Substitutions in a minibinder against a bacterial YkgJ family cysteine cluster protein

Target sequence: MSEHPDVTASKINRAKAIEIIPIKLKIQEENLFDKVIKSKSNLTKKLVNLYGFMGEVSGSFSHLTPCEKGCSHCCDIRVDVSKIELSLIKSKARKAYNNATKDLVIGEPCPFLKNNSCSIYEVRPFLCRRHQVFTPSNELCINNDELGQELLSFSEIERSYMYILSESDSEKPKDIREYFQNGN

Starting binder, 67 residues: MLEEALKELRREGFDEEDLKRFANFVEEYQSMKRRSGEPDELTDEEWRELLEFFMEIKKLKKELKNQ

Folding the sequences together gives this model.
Amino acid sequence: MSEHPDVTASKINRAKAIEIIPIKLKIQEENLFDKVIKSKSNLTKKLVNLYGFMGEVSGSFSHLTPCEKGCSHCCDIRVDVSKIELSLIKSKARKAYNNATKDLVIGEPCPFLKNNSCSIYEVRPFLCRRHQVFTPSNELCINNDELGQELLSFSEIERSYMYILSESDSEKPKDIREYFQNGN
Amino acid sequence: MLEEALKELRREGFDEEDLKRFANFVEEYQSMKRRSGEPDELTDEEWRELLEFFMEIKKLKKELKNQ
């Protein structure tokens, strides 16, 4: 059985993305966890800085991905969010936080999806930022299960995120919808 | 697997609260695997890497505290 042409293209585009990441960012990533644990900044600032770095990396290969603010096709799958990330959303996007749709279950759109757009795009949680799709278009996202690329091993980004979570709260992350149920 | 990792942490002097934190650590990693469509069952290598990273954090925090 032959592979969908877009899946083949996505492998090529992922390889291109890895190649074109600026050397400056690659060097920063190699030292990222060491810098994060040694920094005197509070955990929220460490998280914001991590998000910023992830944005710089994804920005370097944005022309190889169909992902953009108006794309909502992955917003009905499970996305675990930590409490520190939820608190950041609450503080940075108060209006959107207060307008989150309640009583949703996995399989229904994200509480923050409004008019086919993420109302918290600038403060998206880690797993939404980590989700990278390298297909030429979002066609497969609409029609099937071809999900984005991820780092399979302990990258410095993933190590930094896990460290921040371990320092902030002992409770495990849970799907974003679980935070917006009646009785909260 | 998890039991082997917990035994090693106890041998290294980690208390029961730390063991609960390690279990959460494993869940955080599994969350990332599920999001990417990978099986969330951990390999022996992944168990070792998680264990080593968890212990590394404790060691580094102790060193930073002493500065």

The site on the target combined helical residues, including Phe33, Ile37, Phe126, Leu127, Arg130 and much of the stretch from Glu158 to Glu167, with loop residues around Asp80 and Lys172. The binder met it with its second and third helices. All structures and effects on binding here came from computer predictions, and none was measured. Each round modified the working design, meaning the best one up to that point, and was compared with it.

Round 1. With Arg35His, predicted binding went up. In binder helix 2, Arg35 had lain against the target's Ile77, Val79 and Leu127 and hydrogen-bonded to the backbone of Arg78. Histidine kept Val79 and Leu127, gave up the other contacts and reached target His131, while binder Asn24 lost its hydrogen bond to the backbone of target Ser170. A compact, mostly neutral ring may have suited this partly greasy spot, flanked by target arginines, better than a long positive chain. His35 joined the working design.

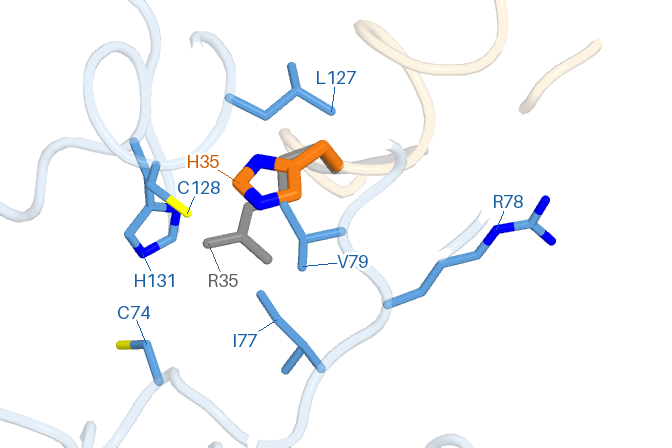
Arg35His with the old side chain in gray, the new one in orange and target residues, including Val79, Leu127 and His131, in blue. These views use one predicted model apiece and draw its polar contacts as dashes; the text follows the consensus of the predictions, so the two can differ.

Round 2. With Met32Gly and Phe53Tyr in place, predicted binding fell sharply. Met32, in helix 2, had nestled among the target's Phe126, Leu127, Arg130, Glu158 and Met162, and Phe53, in helix 3, had rested on target Phe33, Phe154 and Arg159. The variant could not be placed reliably on the target, so there were no new contacts to read. Removing one hydrophobic side chain or adding a hydroxyl to the other could each have contributed. Neither change was kept.

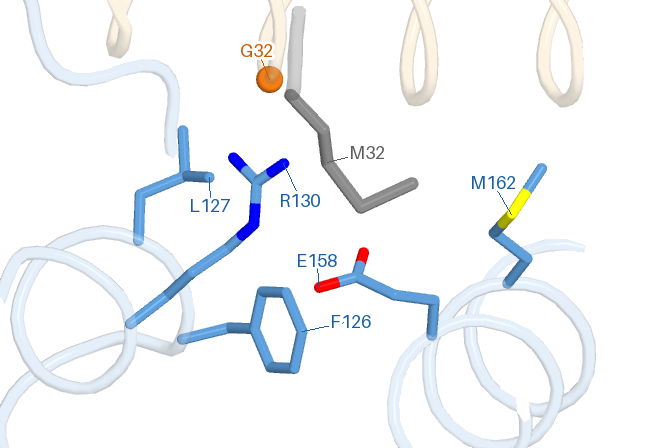
Met32Gly beside target Phe126, Leu127, Arg130, Glu158 and Met162.

Round 3. Binding-wise, the variant with Glu49Asp and Phe53Leu was predicted to be impaired. Both helix 3 residues had touched target Phe154, and neither shorter replacement did, although Leu53 still met target Phe33 and Arg159. Binder Leu64 also came away from target Ile37. Thinner packing along this helix was a plausible cause, but the blame could not be divided, and the pair was dropped.

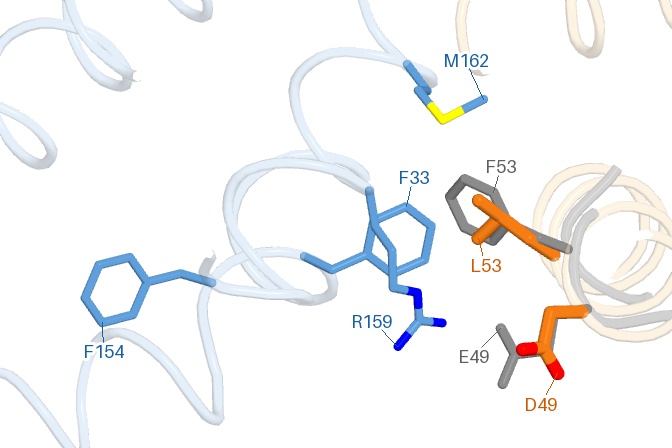
Phe53Leu and Glu49Asp with target Phe33, Phe154, Arg159 and Met162.

Round 4. With Met32Gly alone, predicted binding went down steeply. The backbone at binder position 32 still hydrogen-bonded to target Arg130, but all of the methionine's packing was gone. Glycine presumably left a hole beside the target's Phe126 and Met162, and it also tends to destabilize helices. This substitution was enough to account for a large loss in round 2, leaving the effect of Tyr53 unknown. Met32 stayed.

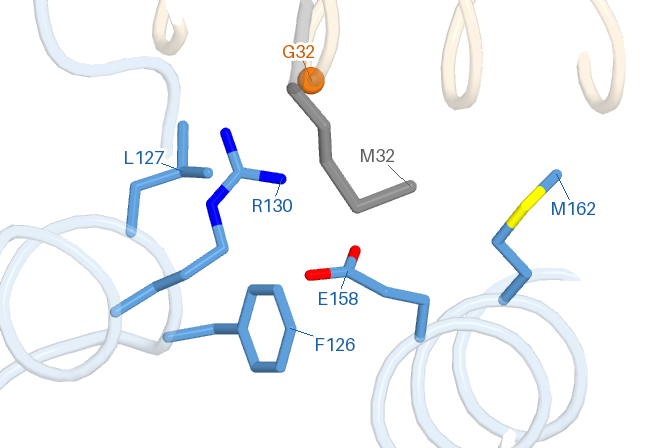
Met32Gly and the surrounding target residues Phe126, Leu127, Arg130, Glu158 and Met162.

Round 5. With Glu27Asp and Met32Val in place, predicted binding stayed about level. Asp27 touched target Lys172 as the glutamate had. Val32 met target Glu158 and Tyr161 but lost the methionine's other contacts, while binder His35 gained hydrogen bonds to target Arg130 and the Leu127 backbone. Those bonds may have compensated, and even a small hydrophobic side chain appeared to serve far better than glycine. The working design did not change.

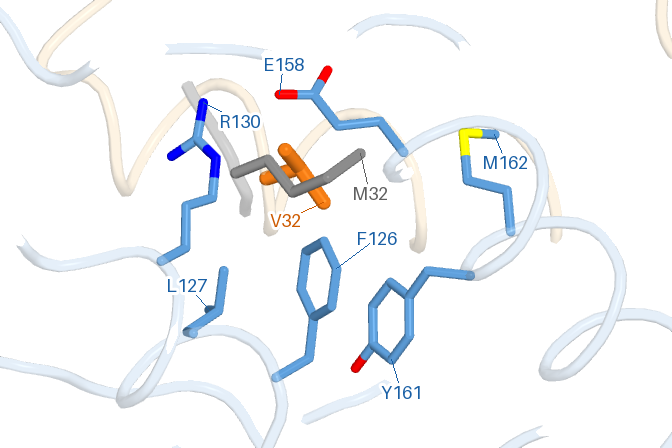
Met32Val near target Phe126, Glu158, Tyr161 and Met162.

Round 6. The variant carrying Arg34Tyr and Phe53Leu was predicted to be badly impaired in binding. Tyr34, in helix 2, still leaned on target Arg78 and removed the meeting of like charges there, but it gave up the salt bridge to target Asp80. Leu53 again missed target Phe154. Because the drop exceeded that of round 3, which shared Leu53, the salt bridge probably mattered more than the repulsion, though Arg34Tyr was never tried alone. Both were discarded.

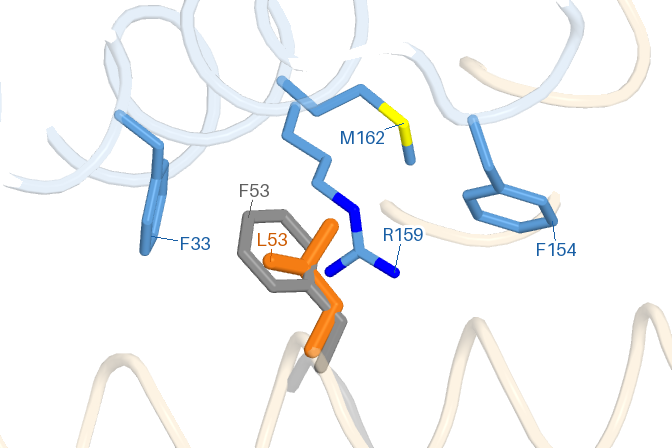
Phe53Leu with target Phe33, Phe154, Arg159 and Met162.

Round 7. With Glu27Val and Phe53Trp, predicted binding went down. Val27 stayed against target Lys172, now without a complementary charge. Trp53 kept target Phe33 and Arg159 and traded Phe154 for Met162. Elsewhere, binder Glu56 lost its salt bridge to target Arg159, and binder Met32 lost its backbone hydrogen bond to target Arg130. The larger ring may have nudged the binder out of position, though the valine could have contributed too. Neither was adopted.

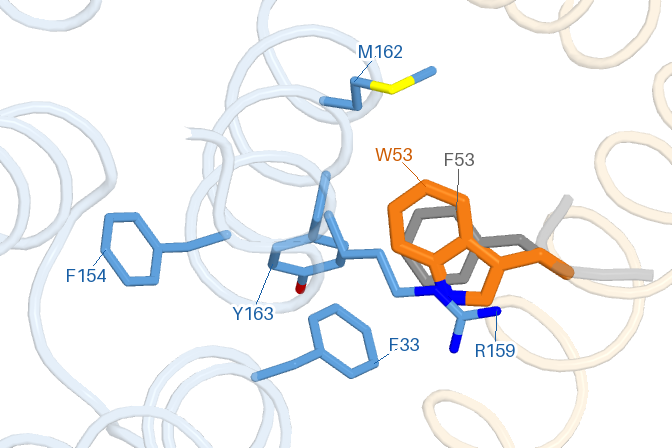
Phe53Trp among target Phe33, Phe154, Arg159, Met162 and Tyr163.

Round 8. With Met32Leu and Lys61Met in place, predicted binding rose. Leu32 kept the methionine's contacts except for target Leu127. In helix 3, Lys61 had formed a salt bridge with target Glu167, whereas Met61 lay against that residue and also reached target Ile37 and Tyr163. Binder His35 gained hydrogen bonds to target Arg130 and the Leu127 backbone. Covering more hydrophobic surface may have outweighed the lost ion pair, but neither substitution could be credited alone. Both entered the working design.

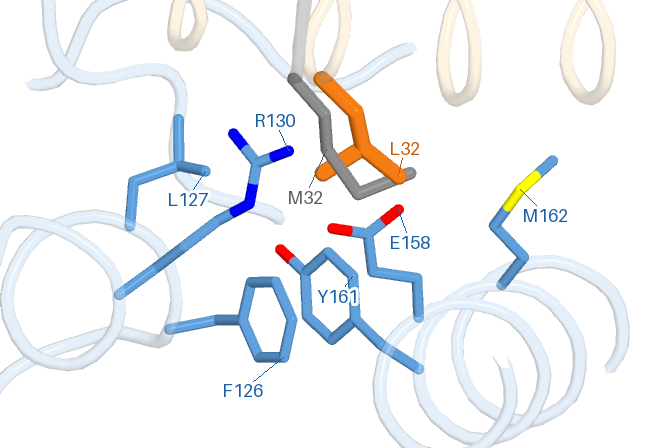
Met32Leu beside target Phe126, Leu127, Arg130, Glu158 and Met162.

Round 9. In predicted binding, the Glu56Pro variant was severely impaired. Glu56 had paired with target Arg159, while proline made no lasting contact, and binder Leu64 slipped off target Ile37. Proline lacks the amide hydrogen needed for helical hydrogen bonding, so it probably distorted helix 3 as well as removing the salt bridge. Glu56 was retained.

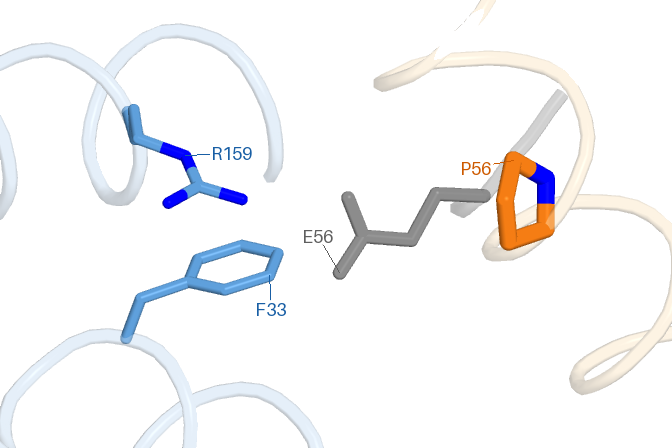
Glu56Pro with target Phe33 and Arg159.

Round 10. With Lys58Arg and Leu60Ile, predicted binding more or less stayed put. In the working design, Lys58 in helix 3 formed a salt bridge with target Glu167, and arginine did the same. Ile60 touched target Ile37 just as leucine had. Binder Leu64 lost its contacts with target Ile37 and Lys38 at no evident cost, suggesting that this end of the helix contributed relatively little. The pair was not taken forward.

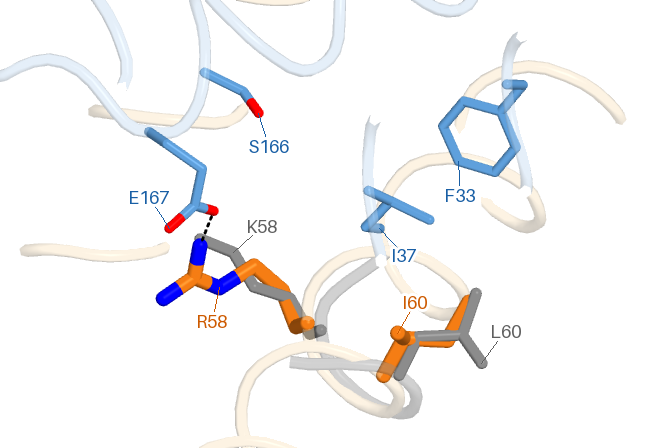
Leu60Ile and Lys58Arg with target Phe33, Ile37, Ser166 and Glu167.

Round 11. With Phe53Gln in place, predicted binding fell. The binder's phenyl ring had sat against target Phe33 and Arg159, whereas glutamine only grazed the arginine. This lone substitution suggested that the spot favored a flat, nonpolar group able to meet both an aromatic ring and an arginine side chain. The losses in the pairs containing Leu53 or Trp53 were consistent with a preference for phenylalanine's particular shape. Phe53 stayed.

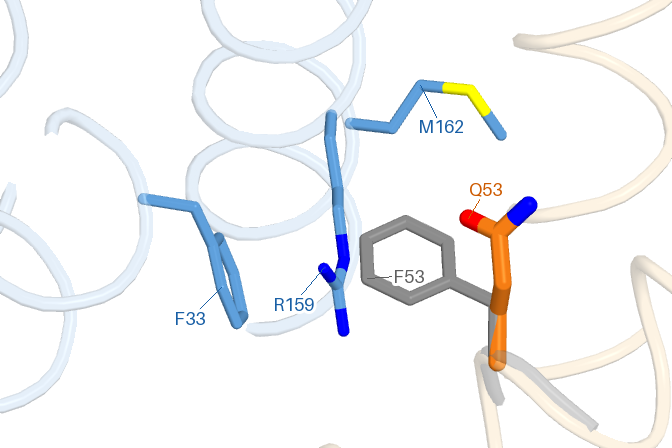
Phe53Gln near target Phe33, Arg159 and Met162.

Round 12. For the variant with Glu27Asn and Tyr29Phe, predicted binding was essentially unchanged. These helix 2 positions kept their contacts with target Lys172 and Met162, respectively. Binder Asn24 gained a hydrogen bond to the backbone of target Lys172, and binder Leu60 reached target Phe33, with no net benefit. Neither the charge at 27 nor the hydroxyl at 29 seemed essential. The working design remained as it was.

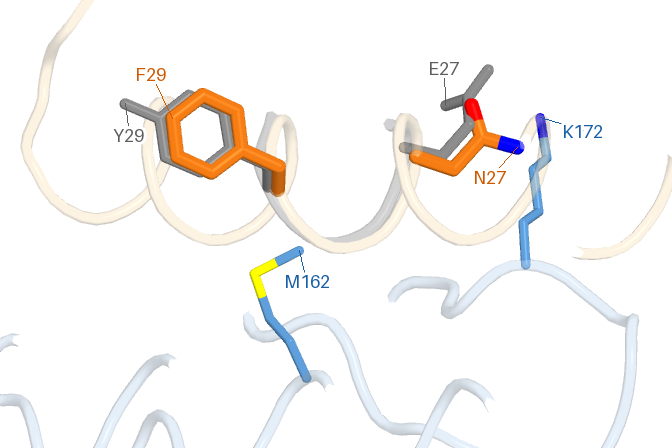
Glu27Asn and Tyr29Phe with target Met162 and Lys172.

Round 13. With Leu6Phe and Ala23Val, predicted binding stayed roughly where it was. Binder positions 6, in helix 1, and 23, in helix 2, had no persistent contact with the target before or after. The extra bulk apparently sat too far from the interface to matter, and it was not kept.

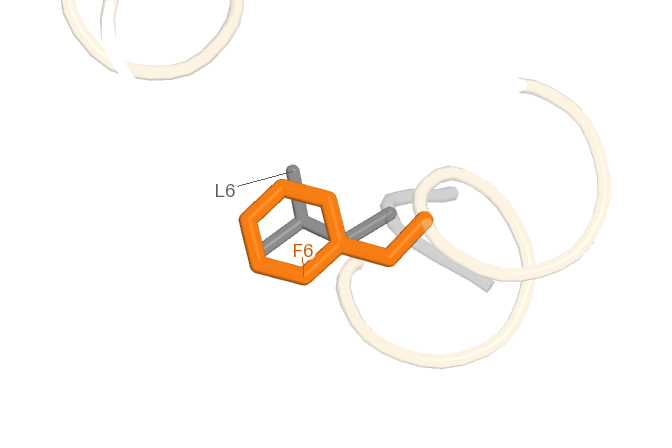
Leu6Phe, with no target residue near enough to be drawn.

Round 14. With Asn24Thr and Leu32Arg in place, predicted binding fell a long way. Thr24 kept the hydrogen bond to the backbone of target Ser170 but no longer touched Glu171 or Lys172. Arg32 lost the leucine's packing on target Phe126 and Met162 and put a positive charge next to target Arg130. Like charges meeting in a hydrophobic pocket seemed the likelier problem, although the threonine's share was not separated out. Both were rejected.

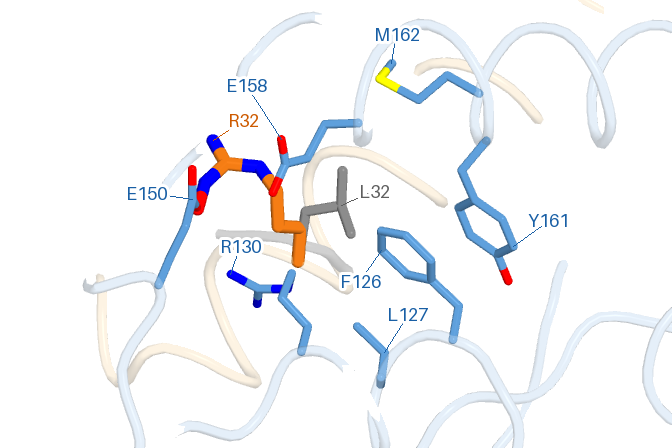
Leu32Arg among target Phe126, Arg130, Glu158 and Met162.

Round 15. Binding-wise, the variant with only Lys58Arg was predicted to be about the same. As in round 10, arginine preserved the salt bridge to target Glu167, so either positive side chain seemed adequate. Lys58 remained in the working design.

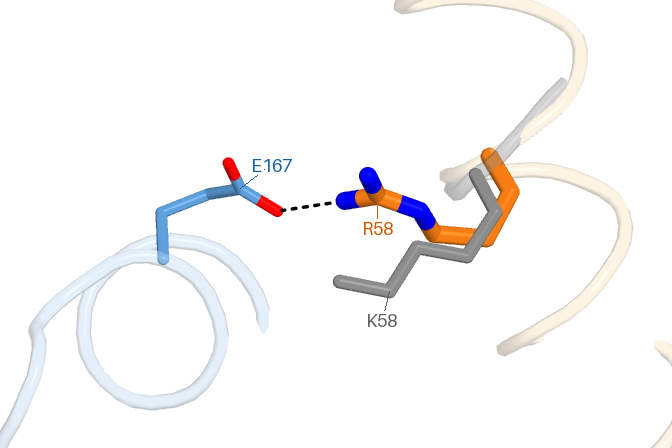
Lys58Arg with target Glu167.

Round 16. With Phe25Met, predicted binding held about steady. Phe25, in helix 2, had pressed on target Met162 and Ser166, which methionine only brushed. Meanwhile, binder Phe53 picked up target Met162 and binder Ile57 picked up target Ile37, perhaps making up the difference. The substitution was not kept.

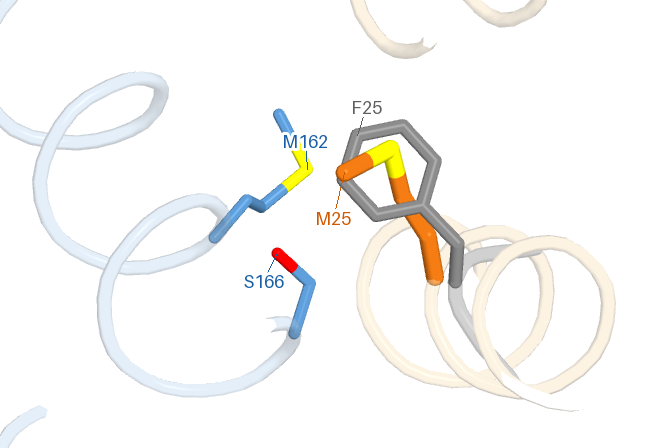
Phe25Met beside target Met162 and Ser166.

The best design overall came from round 8 and carried Arg35His, Met32Leu and Lys61Met. It was predicted to bind better than the starting binder, and its interface was modelled with confidence.

Final sequence: MLEEALKELRREGFDEEDLKRFANFVEEYQSLKRHSGEPDELTDEEWRELLEFFMEIKKLMKELKNQ

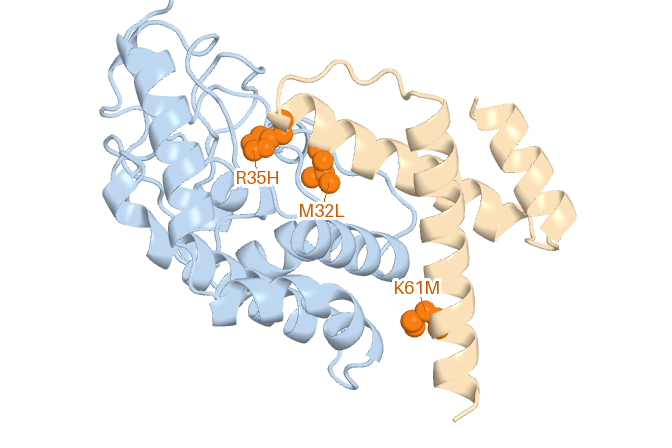
The final complex, with the target in pale blue, the binder in pale orange and the side chains that differ from the start as orange spheres.

For this target, the predictions favored a binder anchored by nonpolar side chains at positions 32 and 53. Position 32 suited leucine or methionine against the target's Phe126 and Met162, with valine tolerated in a paired change. Position 53 did best as phenylalanine against target Phe33 and Arg159. Histidine was preferred to arginine at 35, beside target Leu127, Arg130 and His131, and methionine at 61, on target Ile37 and Tyr163, was favored in combination with Leu32.

The predictions also favored keeping binder Arg34 opposite target Asp80 and binder Glu56 opposite target Arg159, though neither salt bridge was tested cleanly. Lysine or arginine served at 58, opposite target Glu167, and binder positions 25, 27, 29 and 60 accepted modest changes. They argued against glycine at 32, glutamine at 53 and proline at 56 in helix 3, and, on evidence from paired substitutions, against a positive charge at 32 or a leucine or tryptophan at 53.